The target is the late promoter transcription accessory protein from Caudoviricetes.

Target sequence: MNNLNPFKSQNIIETDEMKGLFKELQELTTRICLQYVEDCGTTVSIDSIHRNIQASIDYDITVFKICANSALLNQPNTNLPPEERIVIAAHTAYNEIVDNGKA

Starting nanobody, numbered sequentially rather than by an antibody scheme: QVQLQESGGGLVQAGGSLRLSCAGSGRTLSLYRMAWFRQAPGKEREFVSSINWESGNTVYRDSVKGRFTIARDNAANAVYLQMNSLKPEDTAVYYCAAAERGKRFSYWGQGTQVTVSS

Co-folded model of the target and the binder:
């Protein structure tokens, strides 16, 4: 079970479900970064914006993997198939990042 | 607006240690989630470690967990990164960054070079 933990792999993004969640996370982080620039009214270079977005996405993905691994290991009901348990853990981590700004 | 200044970088042998400092001015760092990022030549800037000032919760990239420790110092208005068991792969410019609650990292220092020789 733990030997197939995709949240510890560098290639977690390759599954179709994970690709979808990471794309949504990237889009959310990009929107937040762009909104911050607009709210502050500062003039920033396009390269600086891209670096901030890229760095923030890397942070969010790192936190997602940690939260998802914790959620998978701490699931109260482990009778479900491994694939379903992984999807549940992934959505738990995504919602924690979105709802409480743990990112 | 908060301003961030890194220090403590340098040249060190593999297996050695360095302590990076990030001094905040203009505002107390306790208002922010603080993080260290690094950028090796030819690579994208990558997250290393963060600390949520309010909760004290820390996050580490897997490749540094157990070797690096992030810490906060209210009196000095500073964040530190203690780097032990350094490897040549840790060679990079290290950046301090700050994020307001519910936001992403918008405040950055100028970076400090860390070079680990084999």
């Amino acid at each position: 079970m733990n030997n197939l933990n995709p949240f510890k792999s560098q290639n977690i993004i390759e599954t179709d479900e994970m690709k979808g969640l990471f794309k949504e996370l990237q889009e959310l982080t990009t929107r937040i970064c762009l909104q911050y620039v607009e709210d502050c009214g500062t003039t920033v270079s396009i390269d600086s914006i891209h670096r901030n977005i890229q760095a923030s996405i890397d942070y969010d993905i790192t936190v997602f993997k940690i939260c998802a691994n914790s959620a998978l290991l701490n699931q109260p009901n482990t009778n479900l198939p491994p694939e379903e348990r992984i999807v549940i853990a992934a959505h738990t981590a995504y919602n924690e990042i979105v709802d409480n700004g743990k990112a | 607006q908060v301003q961030l200044q890194e220090s403590g970088g340098g040249l060190v042998q593999a297996g050695g240690s360095l302590r990076l400092s990030c001094a905040g001015s203009g505002r107390t760092l306790s208002l922010y989630r603080m993080a260290w990022f690094r950028q090796a030549p030819g690579k994208e800037r990558e997250f290393v470690s963060s600390i949520n000032w309010e909760s004290g919760n820390t996050v580490y990239r897997d490749s540094v967990k157990g070797r690096f420790t992030i810490a906060r110092d209210n009196a000095a208005n500073a964040v530190y990164l203690q780097m032990n068991s350094l490897k040549p792969e840790d060679t990079a410019v290290y950046y301090c960054a700050a994020a307001e609650r519910g936001k992403r990292f918008s405040y950055w220092g100028q970076g400090t070079q860390v070079t680990v020789s084999s």

Every structure here, and every gain, loss or lack of change, is computed rather than measured.

## Trial 1: R33W, E100Y, S106F

The starting nanobody receives three aromatic side chains. Its Arg33, in CDR1, hydrogen-bonds to target Tyr59. In CDR3, Ser106 rests against target Tyr36, while Glu100 has no consistent partner.

Predicted binding is weaker, and the variant cannot be placed on the target with confidence. Losing the arginine's hydrogen bond or crowding the interface with rings could be responsible, but the effects cannot be separated. The starting design remains the running best.

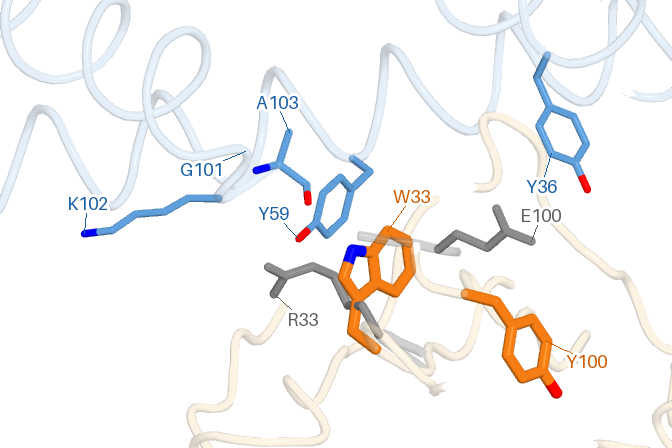
R33W and E100Y overlaid on the earlier pose, with old side chains gray, new ones orange, and target residues, including Tyr36, Tyr59 and Ala103, blue. Each close-up shows one of several predicted models, with close polar atoms joined by dashes; the description keeps to bonds found in a majority of the models.

## Trial 2: T28D, S106H

T28D changes a CDR1 threonine with no regular target contact, and S106H enlarges the serine lying against target Tyr36.

The modelled interaction gets stronger, and both mutations are carried forward. His106 reaches target Cys33 as well as Tyr36, and binder Arg33 gains contact with target Ala103. Asp28 remains unengaged, so the histidine is the likelier contributor: its compact ring can cover more of the target helix while staying polar.

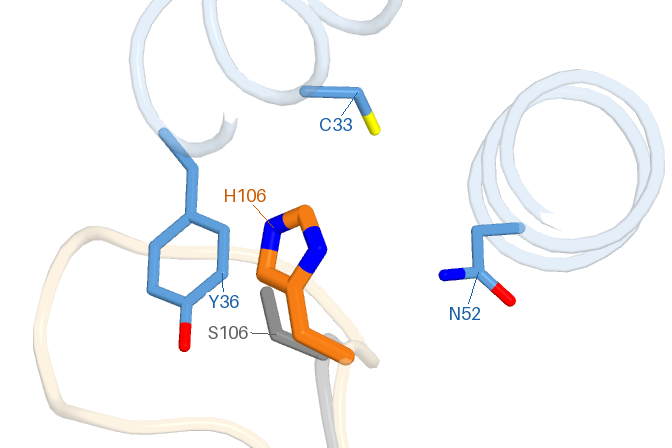
S106H beside target Cys33, Tyr36 and Asn52.

## Trial 3: S55G, G56D, K103E

Two mutations fall in CDR2, where neither Ser55 nor Gly56 steadily touches the target. The third reverses the charge of CDR3's Lys103, which leans on target Tyr36.

Predicted binding is stronger, making this the running best. Glu103 still leans on Tyr36, suggesting that either side chain's carbon stem can serve. The CDR2 positions gain no partners, while binder Glu44 and Arg45 lose their contacts with target Gln54. These contacts do not explain the improvement.

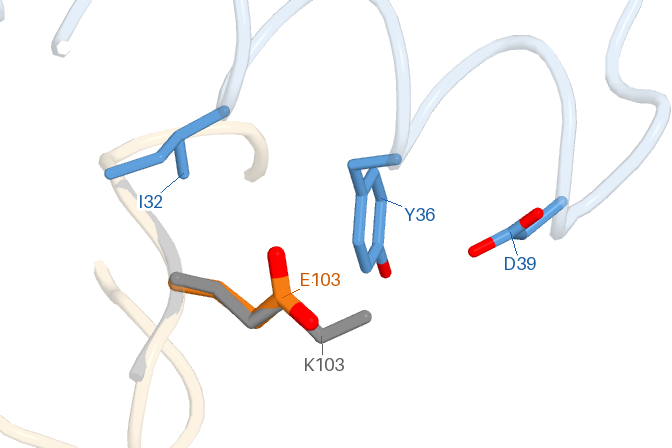
K103E with target Ile32, Tyr36 and Asp39.

## Trial 4: L31D, Y107T

Leu31 in CDR1 has no lasting target contact and becomes aspartate. Tyr107 in CDR3, which hydrogen-bonds to target Tyr36, becomes the shorter threonine.

The result is a stronger modelled interaction, and both mutations join the running best. Neither new residue holds a target contact, so that hydrogen bond appears dispensable. Binder Glu44 regains target Gln54, and binder Trp108 loses its packing against target Asn52. Removing hydrophobic bulk from the loops may help, though the contacts offer no clear cause.

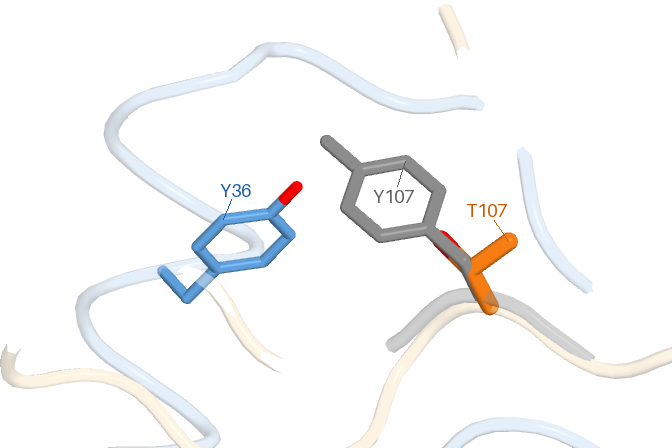
Y107T next to target Tyr36.

## Trial 5: D31L, D56G, H106A

Binder Asp31 and Asp56, neither in steady contact, revert to their starting identities. His106, which covers target Cys33 and Tyr36, is cut back to alanine.

The modelled interaction gets much weaker, and no reliable binding arrangement emerges. A methyl group probably cannot replace the histidine's packing, although the two reversions also remove negative charge and may share the blame. The running best stands.

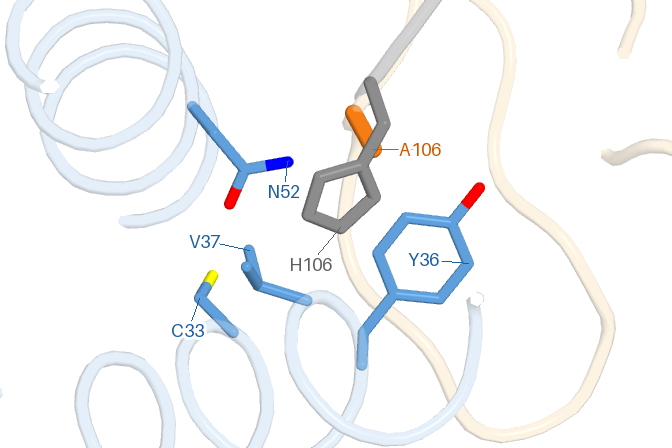
H106A among target Cys33, Tyr36, Val37 and Asn52.

## Trial 6: S50L, R104L

Leucine replaces both CDR2's Ser50, which grazes target Tyr59, and CDR3's Arg104. That arginine lies against target Ile32, Cys33 and Ser56 and forms a salt bridge with Asp60.

Predicted binding is far weaker than for the running best, with the nanobody's position left uncertain. Leucine can offer nonpolar packing but cannot pair with an aspartate, a plausible cause of the decline. Added bulk at binder position 50 could also contribute.

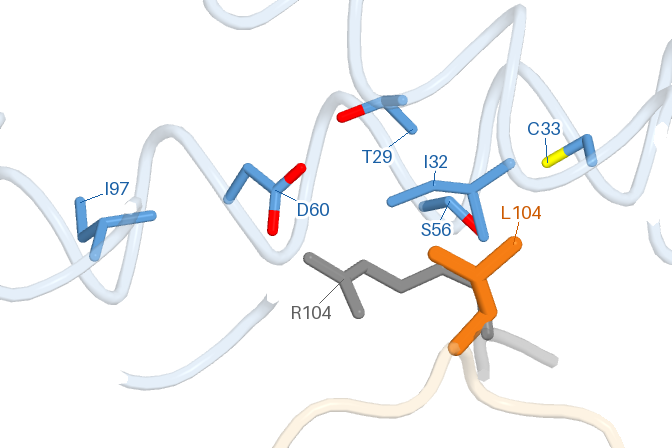
R104L with target Ile32, Cys33, Ser56 and Asp60.

## Trial 7: S50M, F105Q

Binder Ser50, at the edge of target Tyr59, now becomes methionine. Glutamine replaces CDR3's Phe105, which packs against the same tyrosine and makes a backbone hydrogen bond with target Ser56.

This pair makes the modelled interaction much weaker and yields no trustworthy complex. A backbone bond can in principle survive a substitution, but flexible, polar glutamine lacks the broad ring that may hold this loop in place. The methionine's share is unknown.

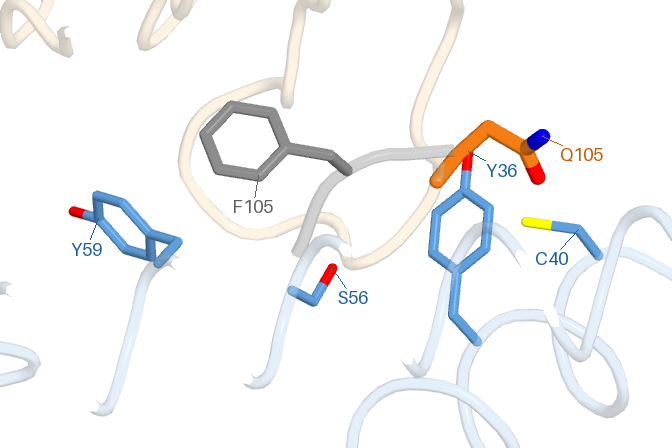
F105Q superimposed on the earlier pose, near target Tyr36, Ser56 and Tyr59.

## Trial 8: S50L, V59L, F105M

These mutations all install nonpolar side chains. Binder Ser50 and Phe105 both meet target Tyr59, the serine only lightly, while Val59 in CDR2 sits against target Val63.

Predicted binding comes out far weaker, and the new contacts cannot be assigned reliably. Hydrophobic character alone seems insufficient here. Methionine lacks phenylalanine's flat, rigid shape, and the two leucines may need more room than the CDR2 face allows.

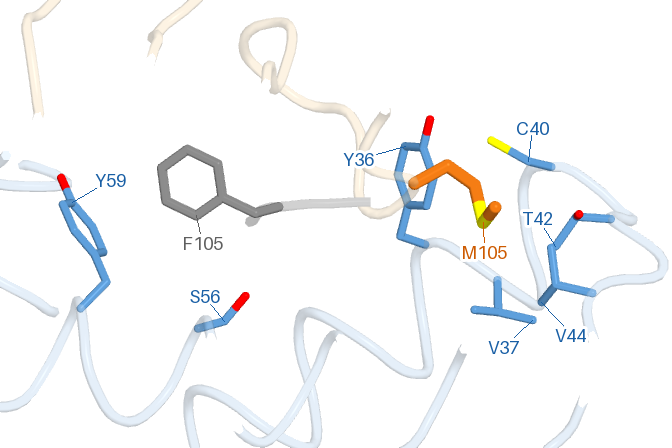
F105M laid onto the earlier pose, with target residues including Tyr36, Ser56 and Tyr59.

## Trial 9: E103L, H106F

Two polar CDR3 residues become hydrophobic. Glu103 touches target Tyr36, and His106 touches both Tyr36 and Cys33.

The modelled interaction is much weaker, and the nanobody shifts on the target. Leu103 keeps Tyr36, but Phe106 now lies against target Ser56 and Tyr59, with a backbone hydrogen bond to Asn52. Binder Arg104 gains hydrogen bonds to target Ser56 and Ile97 but leaves Cys33, and binder Phe105 loses its bond to Ser56. The more hydrophobic loop may settle into a poorer fit, where new contacts fail to repay those lost.

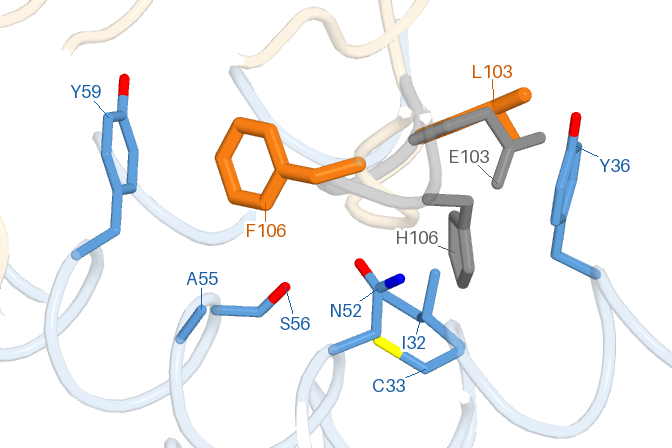
H106F and E103L with target Cys33, Tyr36, Asn52, Ser56 and Tyr59.

## Trial 10: N57Y, H106G

Asn57 in CDR2, which brushes target Lys102, becomes tyrosine. H106G removes the binder side chain that spans target Cys33 and Tyr36.

Against the running best, predicted binding is far weaker. Tyr57 finds no stable partner, and Gly106 only skims target Tyr36 and Asn52. Binder Arg33 also loses its hold on target Tyr59, and binder Arg45 stops packing against target Arg51. Glycine's missing side chain and greater flexibility may loosen the interface well beyond its own position.

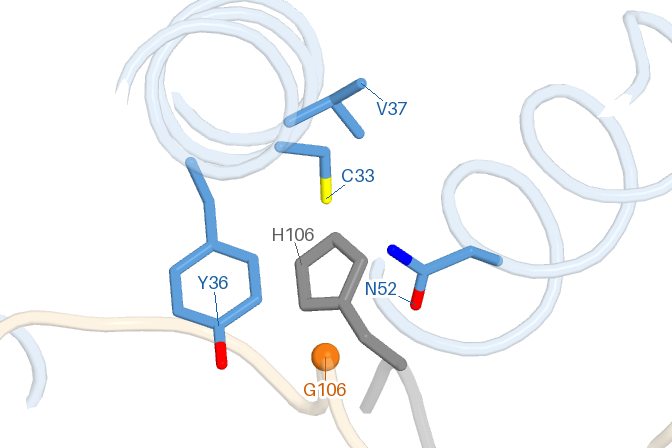
H106G near target Cys33, Tyr36, Val37 and Asn52.

## Trial 11: R33Q, R104K

Glutamine replaces binder Arg33, which hydrogen-bonds to target Tyr59 and packs against it and Ala103. Lysine replaces binder Arg104, the salt-bridge partner of target Asp60.

Although the substitutions look mild, the modelled interaction gets far weaker and has no dependable geometry. Lysine keeps the charge but lacks arginine's flat guanidinium group, which can donate hydrogen bonds in several directions. That difference may matter, as may glutamine's shorter reach at position 33.

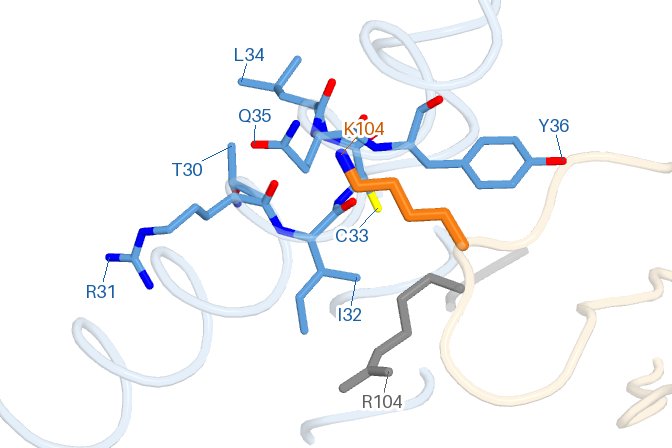
R104K overlaid on the earlier pose, beside target residues Thr30 through Tyr36.

## Trial 12: S50K, N57D, G102S

Each mutated binder residue makes only a glancing contact: Ser50 with target Tyr59, Asn57 with target Lys102, and CDR3's Gly102 with target Ile32.

Much weaker predicted binding follows, without a convincing placement. Such faint contacts explain little. Lysine may be too large for position 50, as leucine and methionine may have been, or serine may restrict a backbone turn that glycine permits.

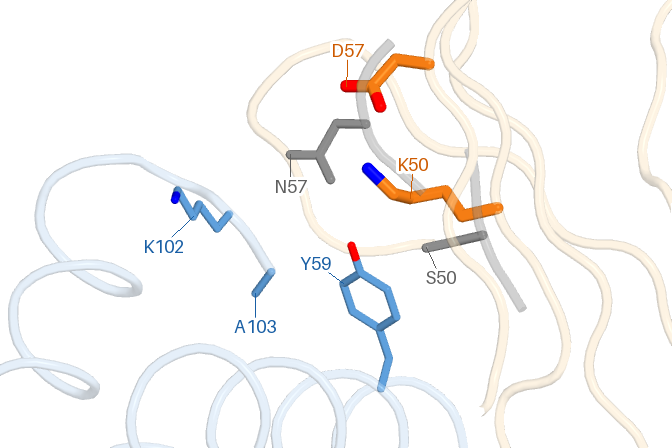
S50K and N57D with target Tyr59, Lys102 and Ala103.

## Trial 13: R104W, H106I

Tryptophan replaces binder Arg104, which stretches from target Ile32 and Cys33 to Asp60. Isoleucine replaces binder His106 beside target Cys33 and Tyr36.

The modelled interaction becomes much weaker, and how the chains meet is unclear. Tryptophan cannot supply the salt bridge, and branched isoleucine is a poor mimic of a flat, polar ring. Either change could unseat CDR3.

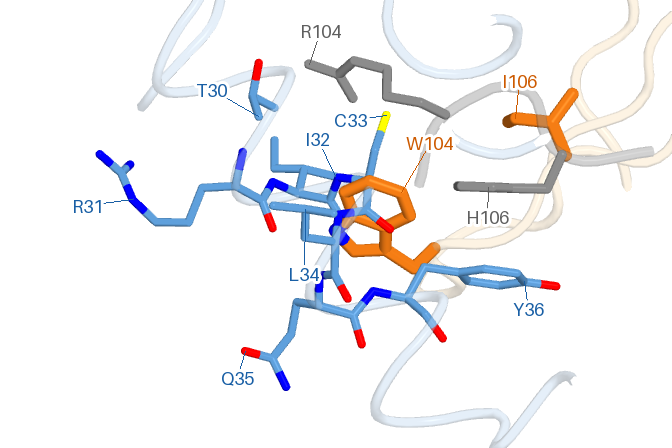
R104W and H106I placed on the earlier pose, alongside target Ile32, Cys33 and Tyr36.

## Trial 14: E100F, F105N

CDR3 gains a ring at one position and gives one up at another. Glu100 scarcely reaches target Tyr36, whereas Phe105 engages target Tyr59 and Ser56.

Predicted binding is much weaker, with no well-defined complex. Small, polar asparagine probably leaves the packing against Tyr59 unsatisfied. The ring at binder position 100 does not rescue the variant and could itself be unfavorable.

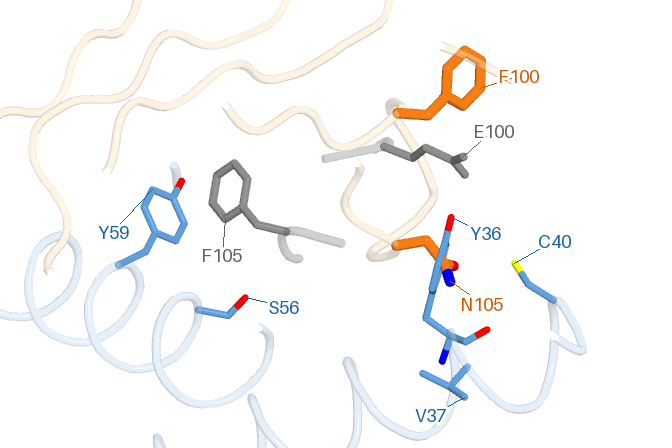
F105N and E100F superimposed on the earlier pose, with target Tyr36, Ser56 and Tyr59.

## Trial 15: V59F, R104T, F105T

Binder Val59, against target Val63, grows to phenylalanine. Threonines replace binder Arg104 and Phe105, whose partners include target Asp60 and Tyr59, respectively.

Together these give a far weaker modelled interaction and no credible orientation. Threonine has neither the arginine's charge and reach nor the phenylalanine's surface, so the middle of CDR3 likely loses much of its grip. Those changes obscure any effect of V59F.

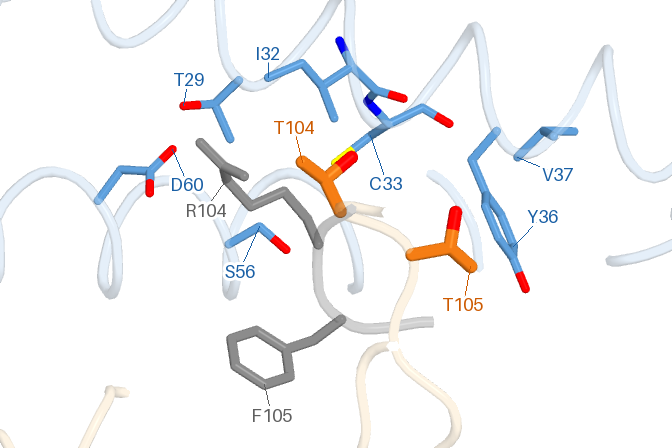
R104T and F105T laid onto the earlier pose, near target Ile32, Cys33, Ser56 and Asp60.

## Trial 16: E100I, R104H

Isoleucine replaces binder Glu100, in marginal contact with target Tyr36. Histidine takes the place of binder Arg104 opposite target Asp60.

Predicted binding is again far weaker, and the structure is too uncertain to read new contacts from. Histidine is shorter than arginine and mostly uncharged near neutral pH, so it probably cannot maintain the salt bridge. Losing the binder's glutamate may add to the cost.

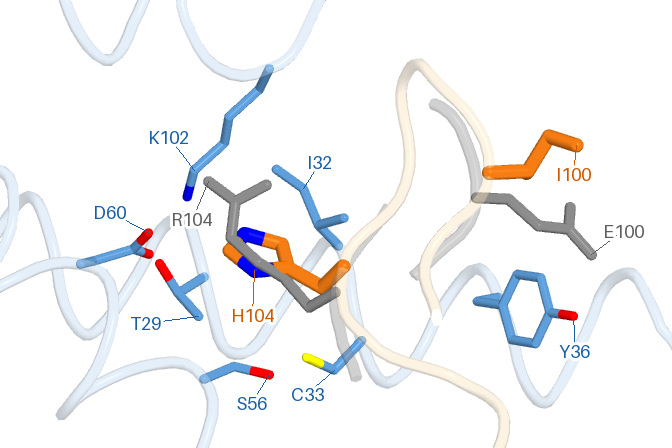
R104H and E100I among target Ile32, Cys33, Tyr36, Ser56 and Asp60.

## Trial 17: V59T, F105V

V59T puts a hydroxyl on the binder side chain facing target Val63. F105V shrinks the residue that rests on target Tyr59 and bonds through the backbone to Ser56.

The modelled interaction gets much weaker, leaving no secure placement. As with the other replacements of Phe105, loss of the aromatic surface is a reasonable explanation. Threonine may also suit the nonpolar Val63 less well.

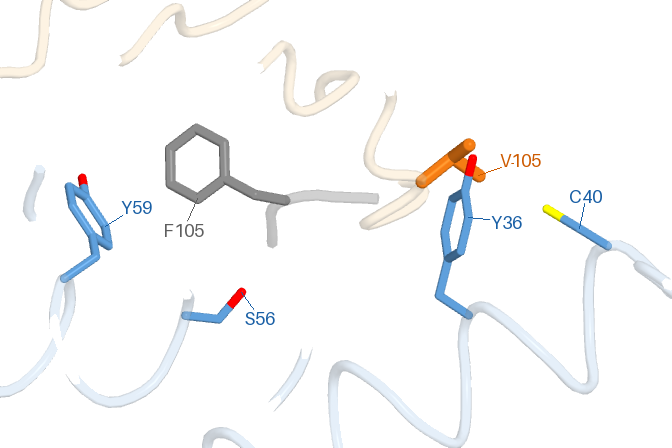
F105V overlaid on the earlier pose, with target Tyr36, Cys40, Ser56 and Tyr59.

## The resulting design

The overall best comes from trial 4 and carries T28D, L31D, S55G, G56D, K103E, S106H and Y107T. Its predicted binding is much stronger than that of the starting nanobody, and its interface is modelled with confidence.

Final sequence: QVQLQESGGGLVQAGGSLRLSCAGSGRDLSDYRMAWFRQAPGKEREFVSSINWEGDNTVYRDSVKGRFTIARDNAANAVYLQMNSLKPEDTAVYYCAAAERGERFHTWGQGTQVTVSS

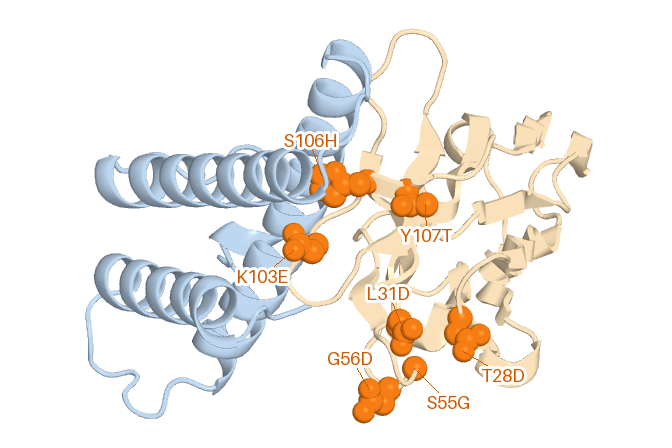
The whole final complex, with the target pale blue, the binder pale orange, and side chains that differ from the start as orange spheres.

The predictions favor a CDR3 that combines charge with shape. Arginine at 104 packs against target Ile32, Cys33 and Ser56 while pairing with Asp60. Phenylalanine at 105 presents an aromatic face to target Tyr59, and histidine at 106 lays a small polar ring against target Cys33 and Tyr36. Every trial combines mutations, so these preferences are inferred from recurring patterns.

Around this core, binder Arg33 hydrogen-bonds to target Tyr59, binder Val59 meets target Val63, and binder Glu103 rests on target Tyr36. The framework also contributes, though no trial varies it: Phe37 and Trp108 cover target Ala55, Phe47 lies against target Asp58, Tyr59 and Thr62, and Arg61 forms a salt bridge with Asp58.

The favored designs keep binder position 50 small and accept acidic residues at the noncontacting positions 28, 31 and 56. The predictions argue against replacing Arg33 or Arg104, removing the ring at 105, or trading His106 for a tiny or purely hydrophobic side chain.